Reshaping a nanobody against a DUF1801 domain-containing protein

A tyrosine stands in a short loop between two strands of our target, a DUF1801 domain-containing protein. That loop, the strands and a nearby helix form the site our nanobody faces. Every structure and outcome here is a computer prediction, and none comes from the bench.

The target: MPDRYRAVGERLHEIIKASSLALTPKVWYGMPGYAKDGKVVVFFRGAADERYMTLGFNETAHLDEGGLWPTAYALKELTAVEEAKIIEIVKRAVG

The starting binder: QVQLQESGGGLVQAGGSLRLSCTASGRTSSIVKYGWFRQAPGKEREFVATVLRFFDITDYADSVKGRFTISRDNAKNTVYLQMNSLKPEDTAVYYCAARLTTDYYDDNYYDYWGQGTQVTVSS

In silico complex, binder last:
Amino acid sequence: MPDRYRAVGERLHEIIKASSLALTPKVWYGMPGYAKDGKVVVFFRGAADERYMTLGFNETAHLDEGGLWPTAYALKELTAVEEAKIIEIVKRAVG
Amino acid sequence: QVQLQESGGGLVQAGGSLRLSCTASGRTSSIVKYGWFRQAPGKEREFVATVLRFFDITDYADSVKGRFTISRDNAKNTVYLQMNSLKPEDTAVYYCAARLTTDYYDDNYYDYWGQGTQVTVSS
């Protein structure tokens, strides 16, 4: 993870880990993943050549809404606004 | 190019402890996780433990959970394996590995491997 994303990633790790007692951090490929009942629900990635970090959700996330809903978000900045939104989305994803 | 060098292996009595070290050199800035693997004579190499380079997130093989602890010191480009309550079944050559990619190719894929260090646990 490049230096410019490292501080944001450390904060993301704390936020996601704290969002639900059902989530356990897990090494998922080369990325932080967060599993419920052994299945990764949410993960994040920040590669040096990418314009933004990715916050992603696997099929096990409870994000269904109508016939179309997002399964990944681009994150360029982590202010209190983004933190609050991420907490809400992660709690919903866990169910 | 990354080079990995293991150390700390040796002979120990059952119930004893050893601490393995692995120092990475070369283009280490791209490393995203470290792993420890082991291979006993006549057996396939098996996963032991892994840790992400930048987060305190670890995973262990069931056979070593509660006995082994992986850690790293990024300032020294070094990963460690603390092995406690050793059993004769832990006898193997232990390999350090480093991964540079975050893609979804293969969770057990590692780009670079050390030459290994022998651990022998006598009964």

Numbering is sequential along each chain, with no antibody scheme. Swaps are always in the binder. Each candidate is built from and compared with the working design, the best so far.

1. Take p.Ile57Thr/p.Thr58Leu/p.Asp59Ser/p.Tyr104Trp. In CDR2, Ile57 covers target His13, Pro25 to Val27 and Pro32, Thr58 grazes target Val27, and Asp59 hydrogen-bonds to that valine's backbone. In CDR3, Tyr104 lies against target Trp28, Tyr29, Met31 and Phe43. Is the change beneficial, detrimental or neutral? Strongly detrimental, by prediction. No reliable pose emerges. Shrinking Ile57 may uncover a largely nonpolar patch, but the swaps cannot be separated.

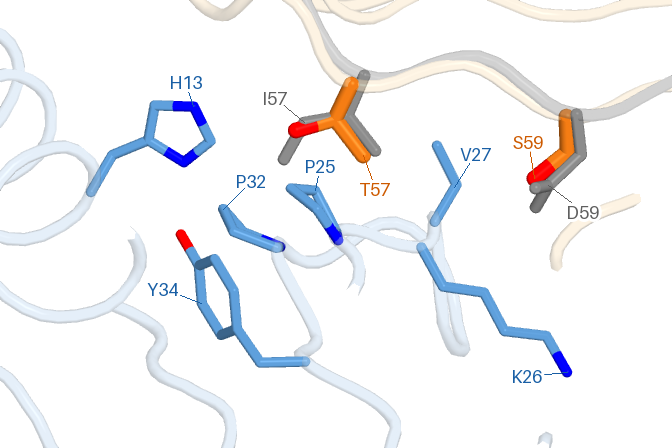
Swaps p.Ile57Thr/p.Asp59Ser near target His13, Val27 and Pro32, with old side chains gray, new ones orange and target residues blue. Each close-up shows one of several predicted models, with close polar atoms joined by dashes; a bond that most other predictions lack is treated as absent in the text.

2. In p.Lys33Tyr/p.Thr58Val, CDR1's Lys33 starts out touching target Val27 and Tyr29 and hydrogen-bonding to the latter's backbone, while Thr58 only brushes Val27. Does predicted binding drop? Yes, steeply. The binder cannot be placed with confidence; perhaps a rigid ring fits poorly so close to the target's loop.

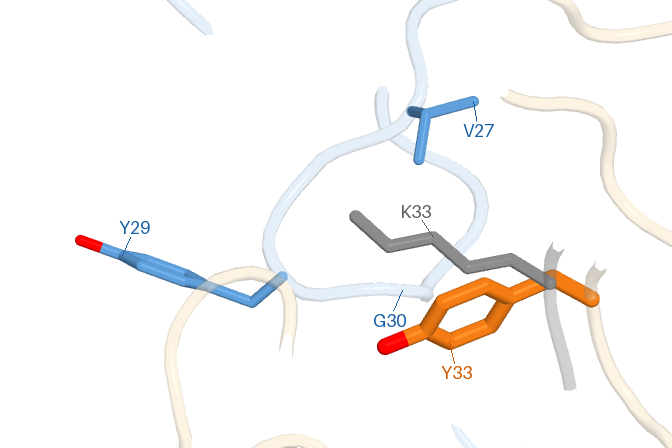
Swap p.Lys33Tyr beside target Val27, Tyr29 and Gly30.

3. Consider p.Phe55Val/p.Arg99Asn/p.Asp103Ser/p.Tyr104Phe. CDR2's Phe55 nestles among target Met1, Gly9, Glu10, Pro32 and Phe44. CDR3's Arg99, Tyr104 and, faintly, Asp103 meet target Tyr29. Does this strengthen predicted binding? No, it gets much weaker. The pose is uncertain. Valine may be too short to fill the space between helix and strands, though any swap could contribute.

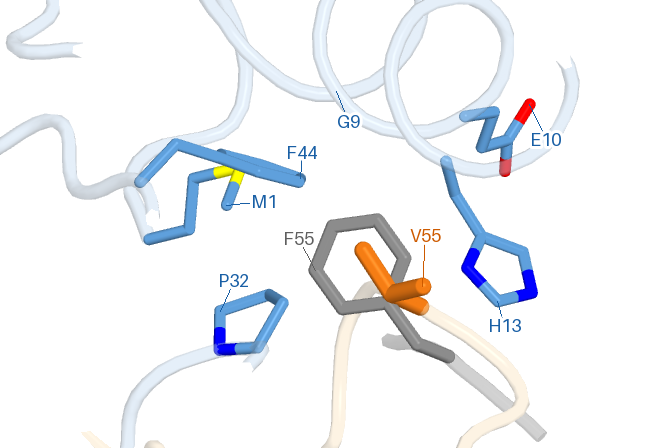
Swap p.Phe55Val among target Gly9, Glu10, Pro32 and Phe44.

4. Now p.Thr50Trp/p.Leu52Ile/p.Asp59Ile/p.Thr102Asp. CDR2's Thr50, Leu52 and Asp59 converge on target Val27; Leu52 also covers target Gly30 to Pro32, and CDR3's Thr102 touches Gly30 and Met31. Help, harm or neither? Severe harm is predicted. No dependable complex forms, plausibly because tryptophan crowds Val27 while isoleucine cannot supply Asp59's side-chain hydrogen bonding.

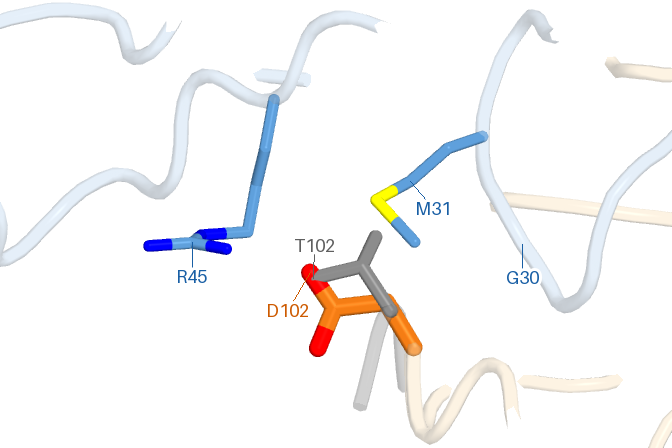
Swap p.Thr102Asp, laid onto the earlier pose, near target Gly30, Met31 and Arg45.

5. With p.Phe54Met/p.Tyr104Phe, we alter CDR2's Phe54, which leans on target Met1 and Arg6, and Tyr104, on the patch around target Met31. Does modelled binding fall? No, it holds steady. Met54 retains Arg6 and Phe104 keeps the whole patch, suggesting the tyrosine's hydroxyl is dispensable here. The starting binder remains our working design.

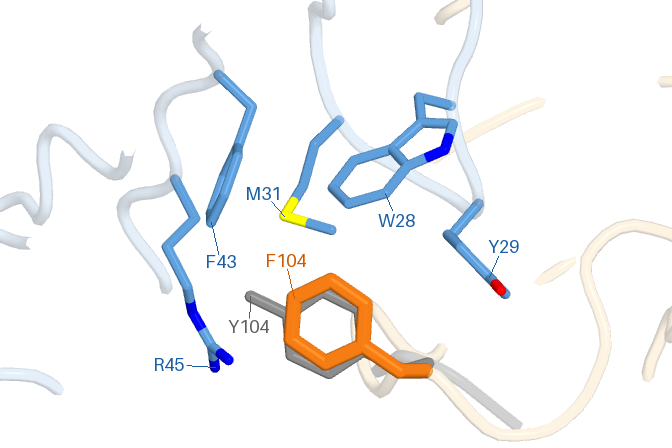
Swap p.Tyr104Phe against target Trp28, Tyr29, Met31 and Phe43.

6. What about p.Phe54Asp, which puts an acid where the ring meets target Met1 and Arg6: does predicted binding strengthen? Yes, it does. Asp54 forms a salt bridge with Arg6 and a hydrogen bond to Met1's backbone. These apparently outweigh binder Arg53 approaching the like-charged Arg6 and Thr102 leaving target Gly30. This becomes the working design.

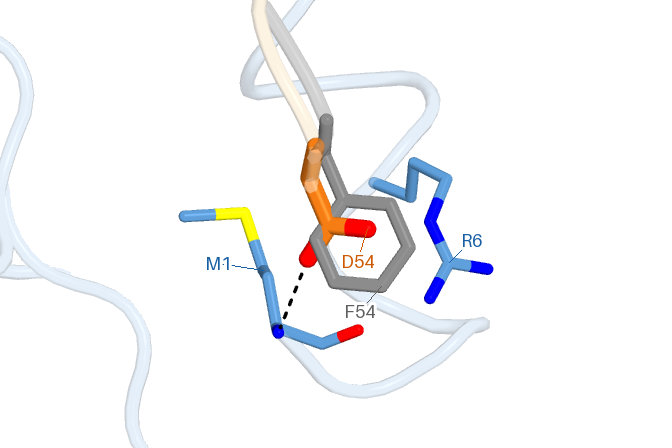
Swap p.Phe54Asp beside target Met1 and Arg6.

7. In p.Val32Gln/p.Arg99Thr, the outgoing CDR1 valine rests on target Gly30 and the arginine on target Tyr29. Gain, loss or no change? A predicted loss. Gln32 only skims target Met1 and Gly30, Thr99 finds no lasting partner, and binder Lys33 loses its packing and hydrogen bond with Tyr29. The hold on the loop seems to loosen.

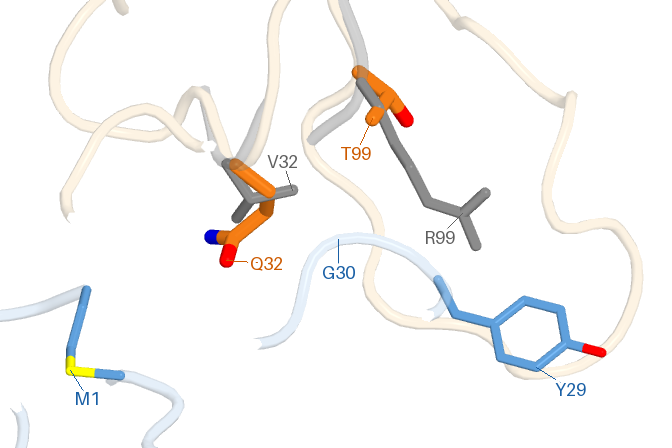
Swaps p.Val32Gln/p.Arg99Thr near target Met1, Tyr29 and Gly30.

8. Take p.Thr58Gly/p.Asp59Gly/p.Arg99Lys/p.Tyr104Pro. Thr58 grazes target Val27, Asp59 holds target Lys26 and Val27, and Arg99 touches target Tyr29. Tyr104 now hydrogen-bonds to target Tyr29 and Arg45 while covering Met31 and Phe43. Does computed binding drop? Yes, it drops. Gly58 still brushes Val27, but the other new residues make no stable contact, probably costing grip on both sides of the loop.

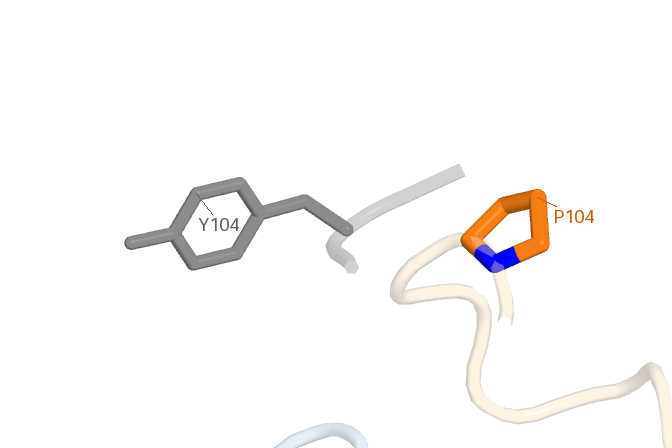
Swap p.Tyr104Pro, with the old binder laid onto the new pose and no target residue close enough to draw.

9. Thr50 sits against target Val27. Does p.Thr50Asn tighten predicted binding? No, it stays about the same. Asn50 touches the same valine, so either small polar residue appears to serve. We keep threonine.

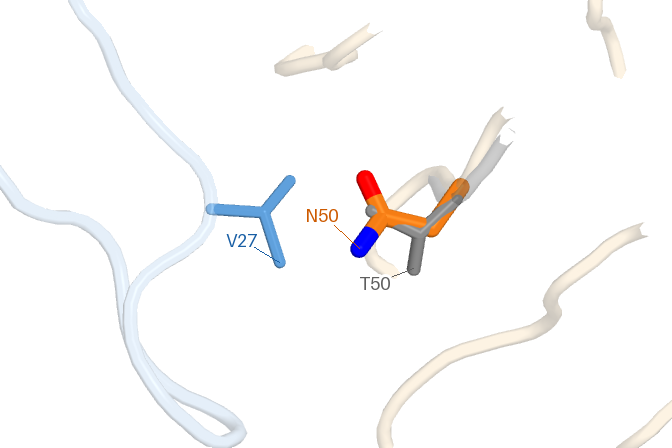
Swap p.Thr50Asn beside target Val27.

10. Consider p.Asp54Glu/p.Phe55Leu/p.Tyr104Ser/p.Asp106Val. Asp54 pairs with target Arg6, Phe55 reaches target Gly9 and Phe44, Tyr104 covers target Met31 and Phe43, and CDR3's Asp106 skims target Tyr29. Beneficial, detrimental or neutral? Heavily detrimental, by prediction. Glu54 keeps the salt bridge but nears target Asp3, another acid. Leu55 trades target Met1 and Gly9 for His13, and Ser104 and Val106 merely graze Tyr29. Lost nonpolar contact and repulsion may both matter.

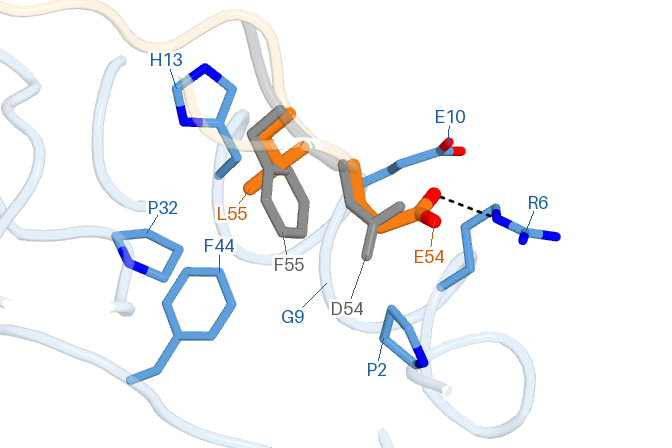
Swaps p.Asp54Glu/p.Phe55Leu near target Arg6, Glu10, His13 and Phe44.

11. Swap p.Asp54Asn keeps the shape but removes the charge of the residue linked to target Met1 and Arg6. Does expected binding decline? Yes, it declines. Asn54 hardly reaches either partner, which suggests that aspartate's advantage lies in its charge.

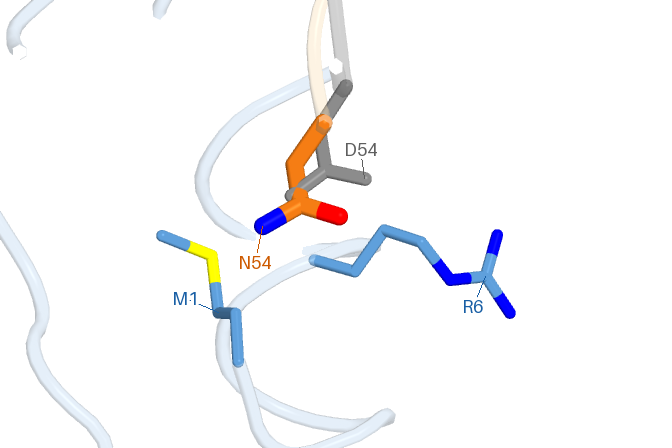
Swap p.Asp54Asn beside target Met1 and Arg6.

12. Now p.Leu52Gln/p.Asp54Ser/p.Asp59Pro/p.Thr102Phe. Leu52 spans target Val27 and Gly30 to Pro32, the aspartates engage target Arg6 and Val27, and Thr102 touches target Met31. Is predicted binding stronger? No, far weaker. There is no trustworthy pose to inspect, but a polar glutamine on a nonpolar surface and the loss of both acids are plausible causes.

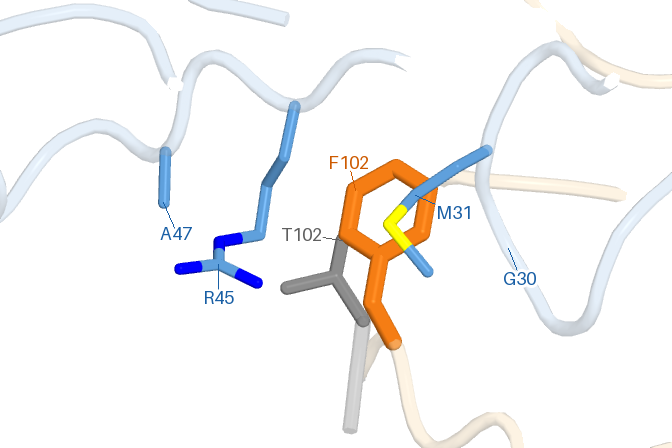
Swap p.Thr102Phe, laid onto the earlier pose, near target Met31, Arg45 and Ala47.

13. In p.Lys33Glu/p.Asp54Phe/p.Tyr104Met/p.Tyr105Ser, we replace Lys33, bonded to target Tyr29's backbone; Asp54, paired with target Arg6; Tyr104, bonded to target Tyr29 and Arg45; and CDR3's Tyr105, which brushes Tyr29. Help, harm or neither? It is predicted to help. Glu33 touches target Val27 and hydrogen-bonds to target Gly30's backbone, and flexible Met104 covers target Trp28, Tyr29, Met31 and Phe43. Phe54 leans on Arg6, while Ser105 makes no steady contact. Binder Thr102 regains Gly30, and binder Arg53 is no longer near Arg6. A better fit around the loop may offset the lost salt bridge, though no swap earns sole credit. All go into the working design.

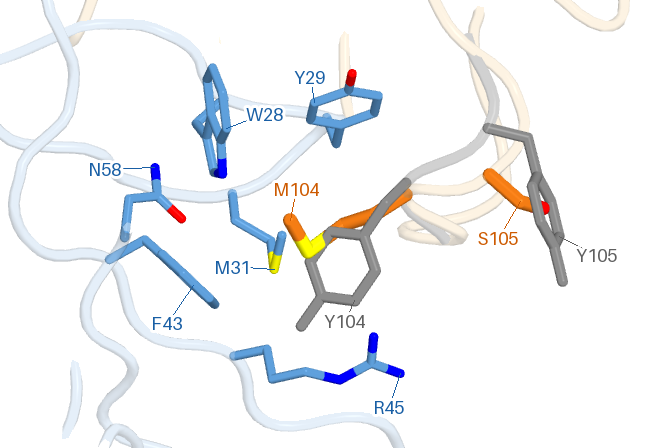
Swaps p.Tyr104Met/p.Tyr105Ser near target Trp28, Tyr29, Met31 and Phe43.

14. Take p.Glu33Phe/p.Phe54Ser/p.Met104Asn/p.Asp107Pro. Glu33 bonds to target Gly30, Phe54 touches target Arg6, Met104 covers the patch around target Met31, and CDR3's Asp107 hydrogen-bonds to target Tyr29. Does modelled binding drop? Yes, sharply. No convincing pose is found. A ring at 33 again accompanies a large loss, and asparagine may suit the nonpolar patch poorly, but neither is isolated.

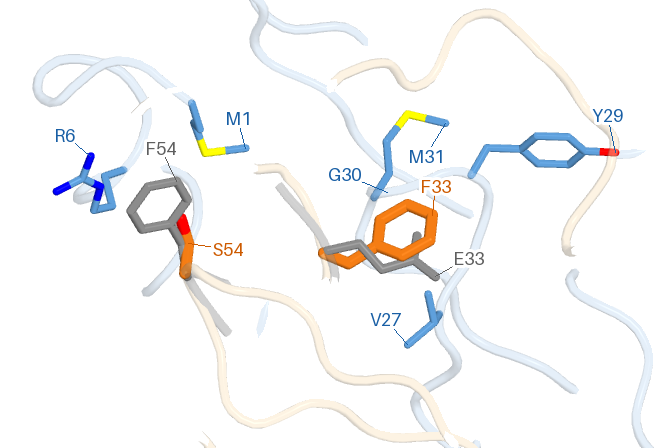
Swaps p.Glu33Phe/p.Phe54Ser, laid onto the earlier pose, near target Arg6, Val27 and Gly30.

15. Swap p.Phe55Tyr adds a hydroxyl to the ring among target Met1, Gly9, Glu10, Pro32 and Phe44. Does it strengthen computed binding? No, little changes. Tyr55 gives up Met1 and Glu10 but keeps the others, which are presumably the contacts that matter more. Phenylalanine stays.

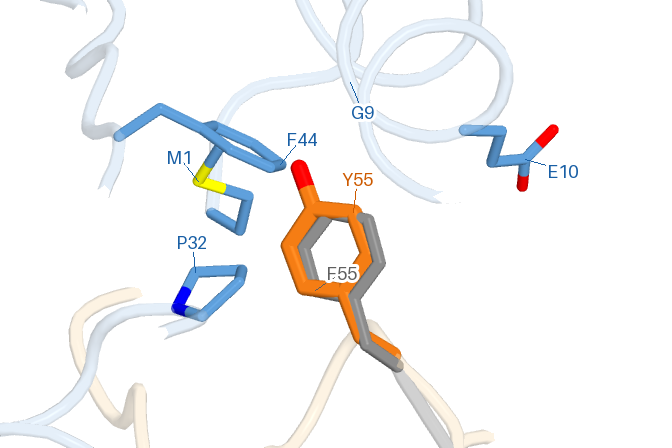
Swap p.Phe55Tyr among target Gly9, Pro32 and Phe44.

16. Consider p.Thr50Asn/p.Asp107Pro, where Thr50 touches target Val27 and Asp107 hydrogen-bonds to target Tyr29. Beneficial, detrimental or neutral? Beneficial, by prediction. Asn50 keeps Val27, Pro107 rests against Tyr29 without the hydrogen bond, and binder Thr102 leaves target Gly30. These contacts do not explain the gain. Proline may stiffen CDR3, but asparagine proved neutral only in an earlier design, so credit remains uncertain. Both are carried forward.

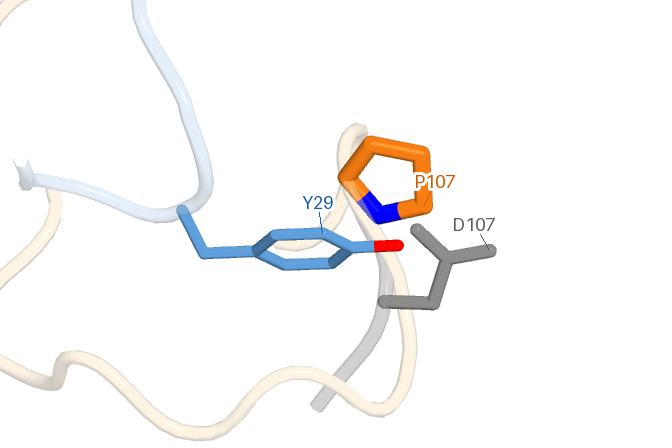
Swap p.Asp107Pro beside target Tyr29.

17. Now p.Val51Arg/p.Phe55Trp/p.Asp59Gly/p.Thr102Ser. CDR2's Val51 grazes target Val27, Phe55 sits between target Gly9 and Phe44, Asp59 bonds to Val27's backbone, and Thr102 touches target Met31. Does predicted binding fall? Yes, it falls. Trp55 additionally reaches target Arg6 and Ser102 bonds to target Tyr29's backbone, but Arg51 and Gly59 only skim Val27, and binder Met104 loses target Met31 and Phe43. The losses seem to outweigh the additions.

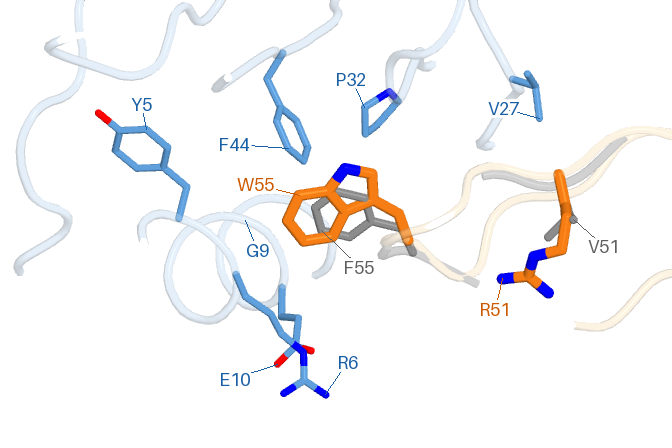
Swaps p.Val51Arg/p.Phe55Trp near target Arg6, Val27, Pro32 and Phe44.

The best design is candidate 16, which differs from the start by p.Lys33Glu/p.Thr50Asn/p.Tyr104Met/p.Tyr105Ser/p.Asp107Pro. It is predicted to bind far better, with a confidently modelled interface.

Its sequence: QVQLQESGGGLVQAGGSLRLSCTASGRTSSIVEYGWFRQAPGKEREFVANVLRFFDITDYADSVKGRFTISRDNAKNTVYLQMNSLKPEDTAVYYCAARLTTDMSDPNYYDYWGQGTQVTVSS

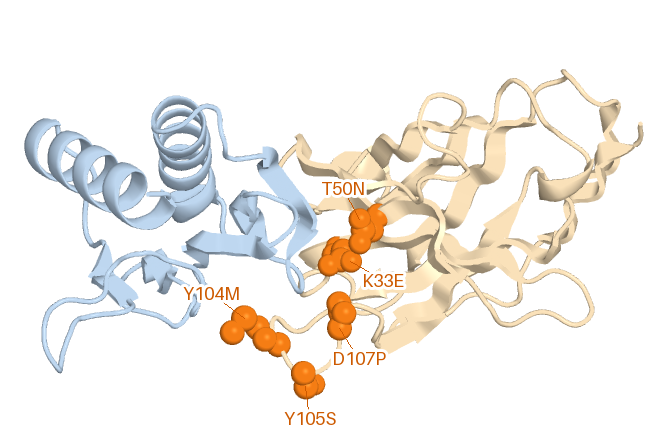
The final complex, with the target pale blue, the binder pale orange and side chains that differ from the start as orange spheres.

So what does this target want? The predictions favor nonpolar cover: binder Leu52 and Ile57 over target Val27 and Pro32, phenylalanine or tyrosine at 55 between the helix and target Phe44, and methionine or a six-membered aromatic ring at 104 against target Met31 and Phe43. They favor hydrogen bonds to the target's backbone, from binder Glu33 to Gly30 and binder Asp59 to Val27. Around the loop, binder Arg99 and Pro107 meet target Tyr29, Val32 meets target Gly30, and Thr102 meets target Met31. Binder position 50 accepts threonine or asparagine. At 54, aspartate can pair with target Arg6, although the best design manages with phenylalanine.

The predictions disfavor asparagine in place of Asp54, rings at 33, small aliphatic residues at 55, short polar residues or proline at 104, and giving up Asp59 or Arg99. Except for the first, these warnings come from combined swaps and remain tentative.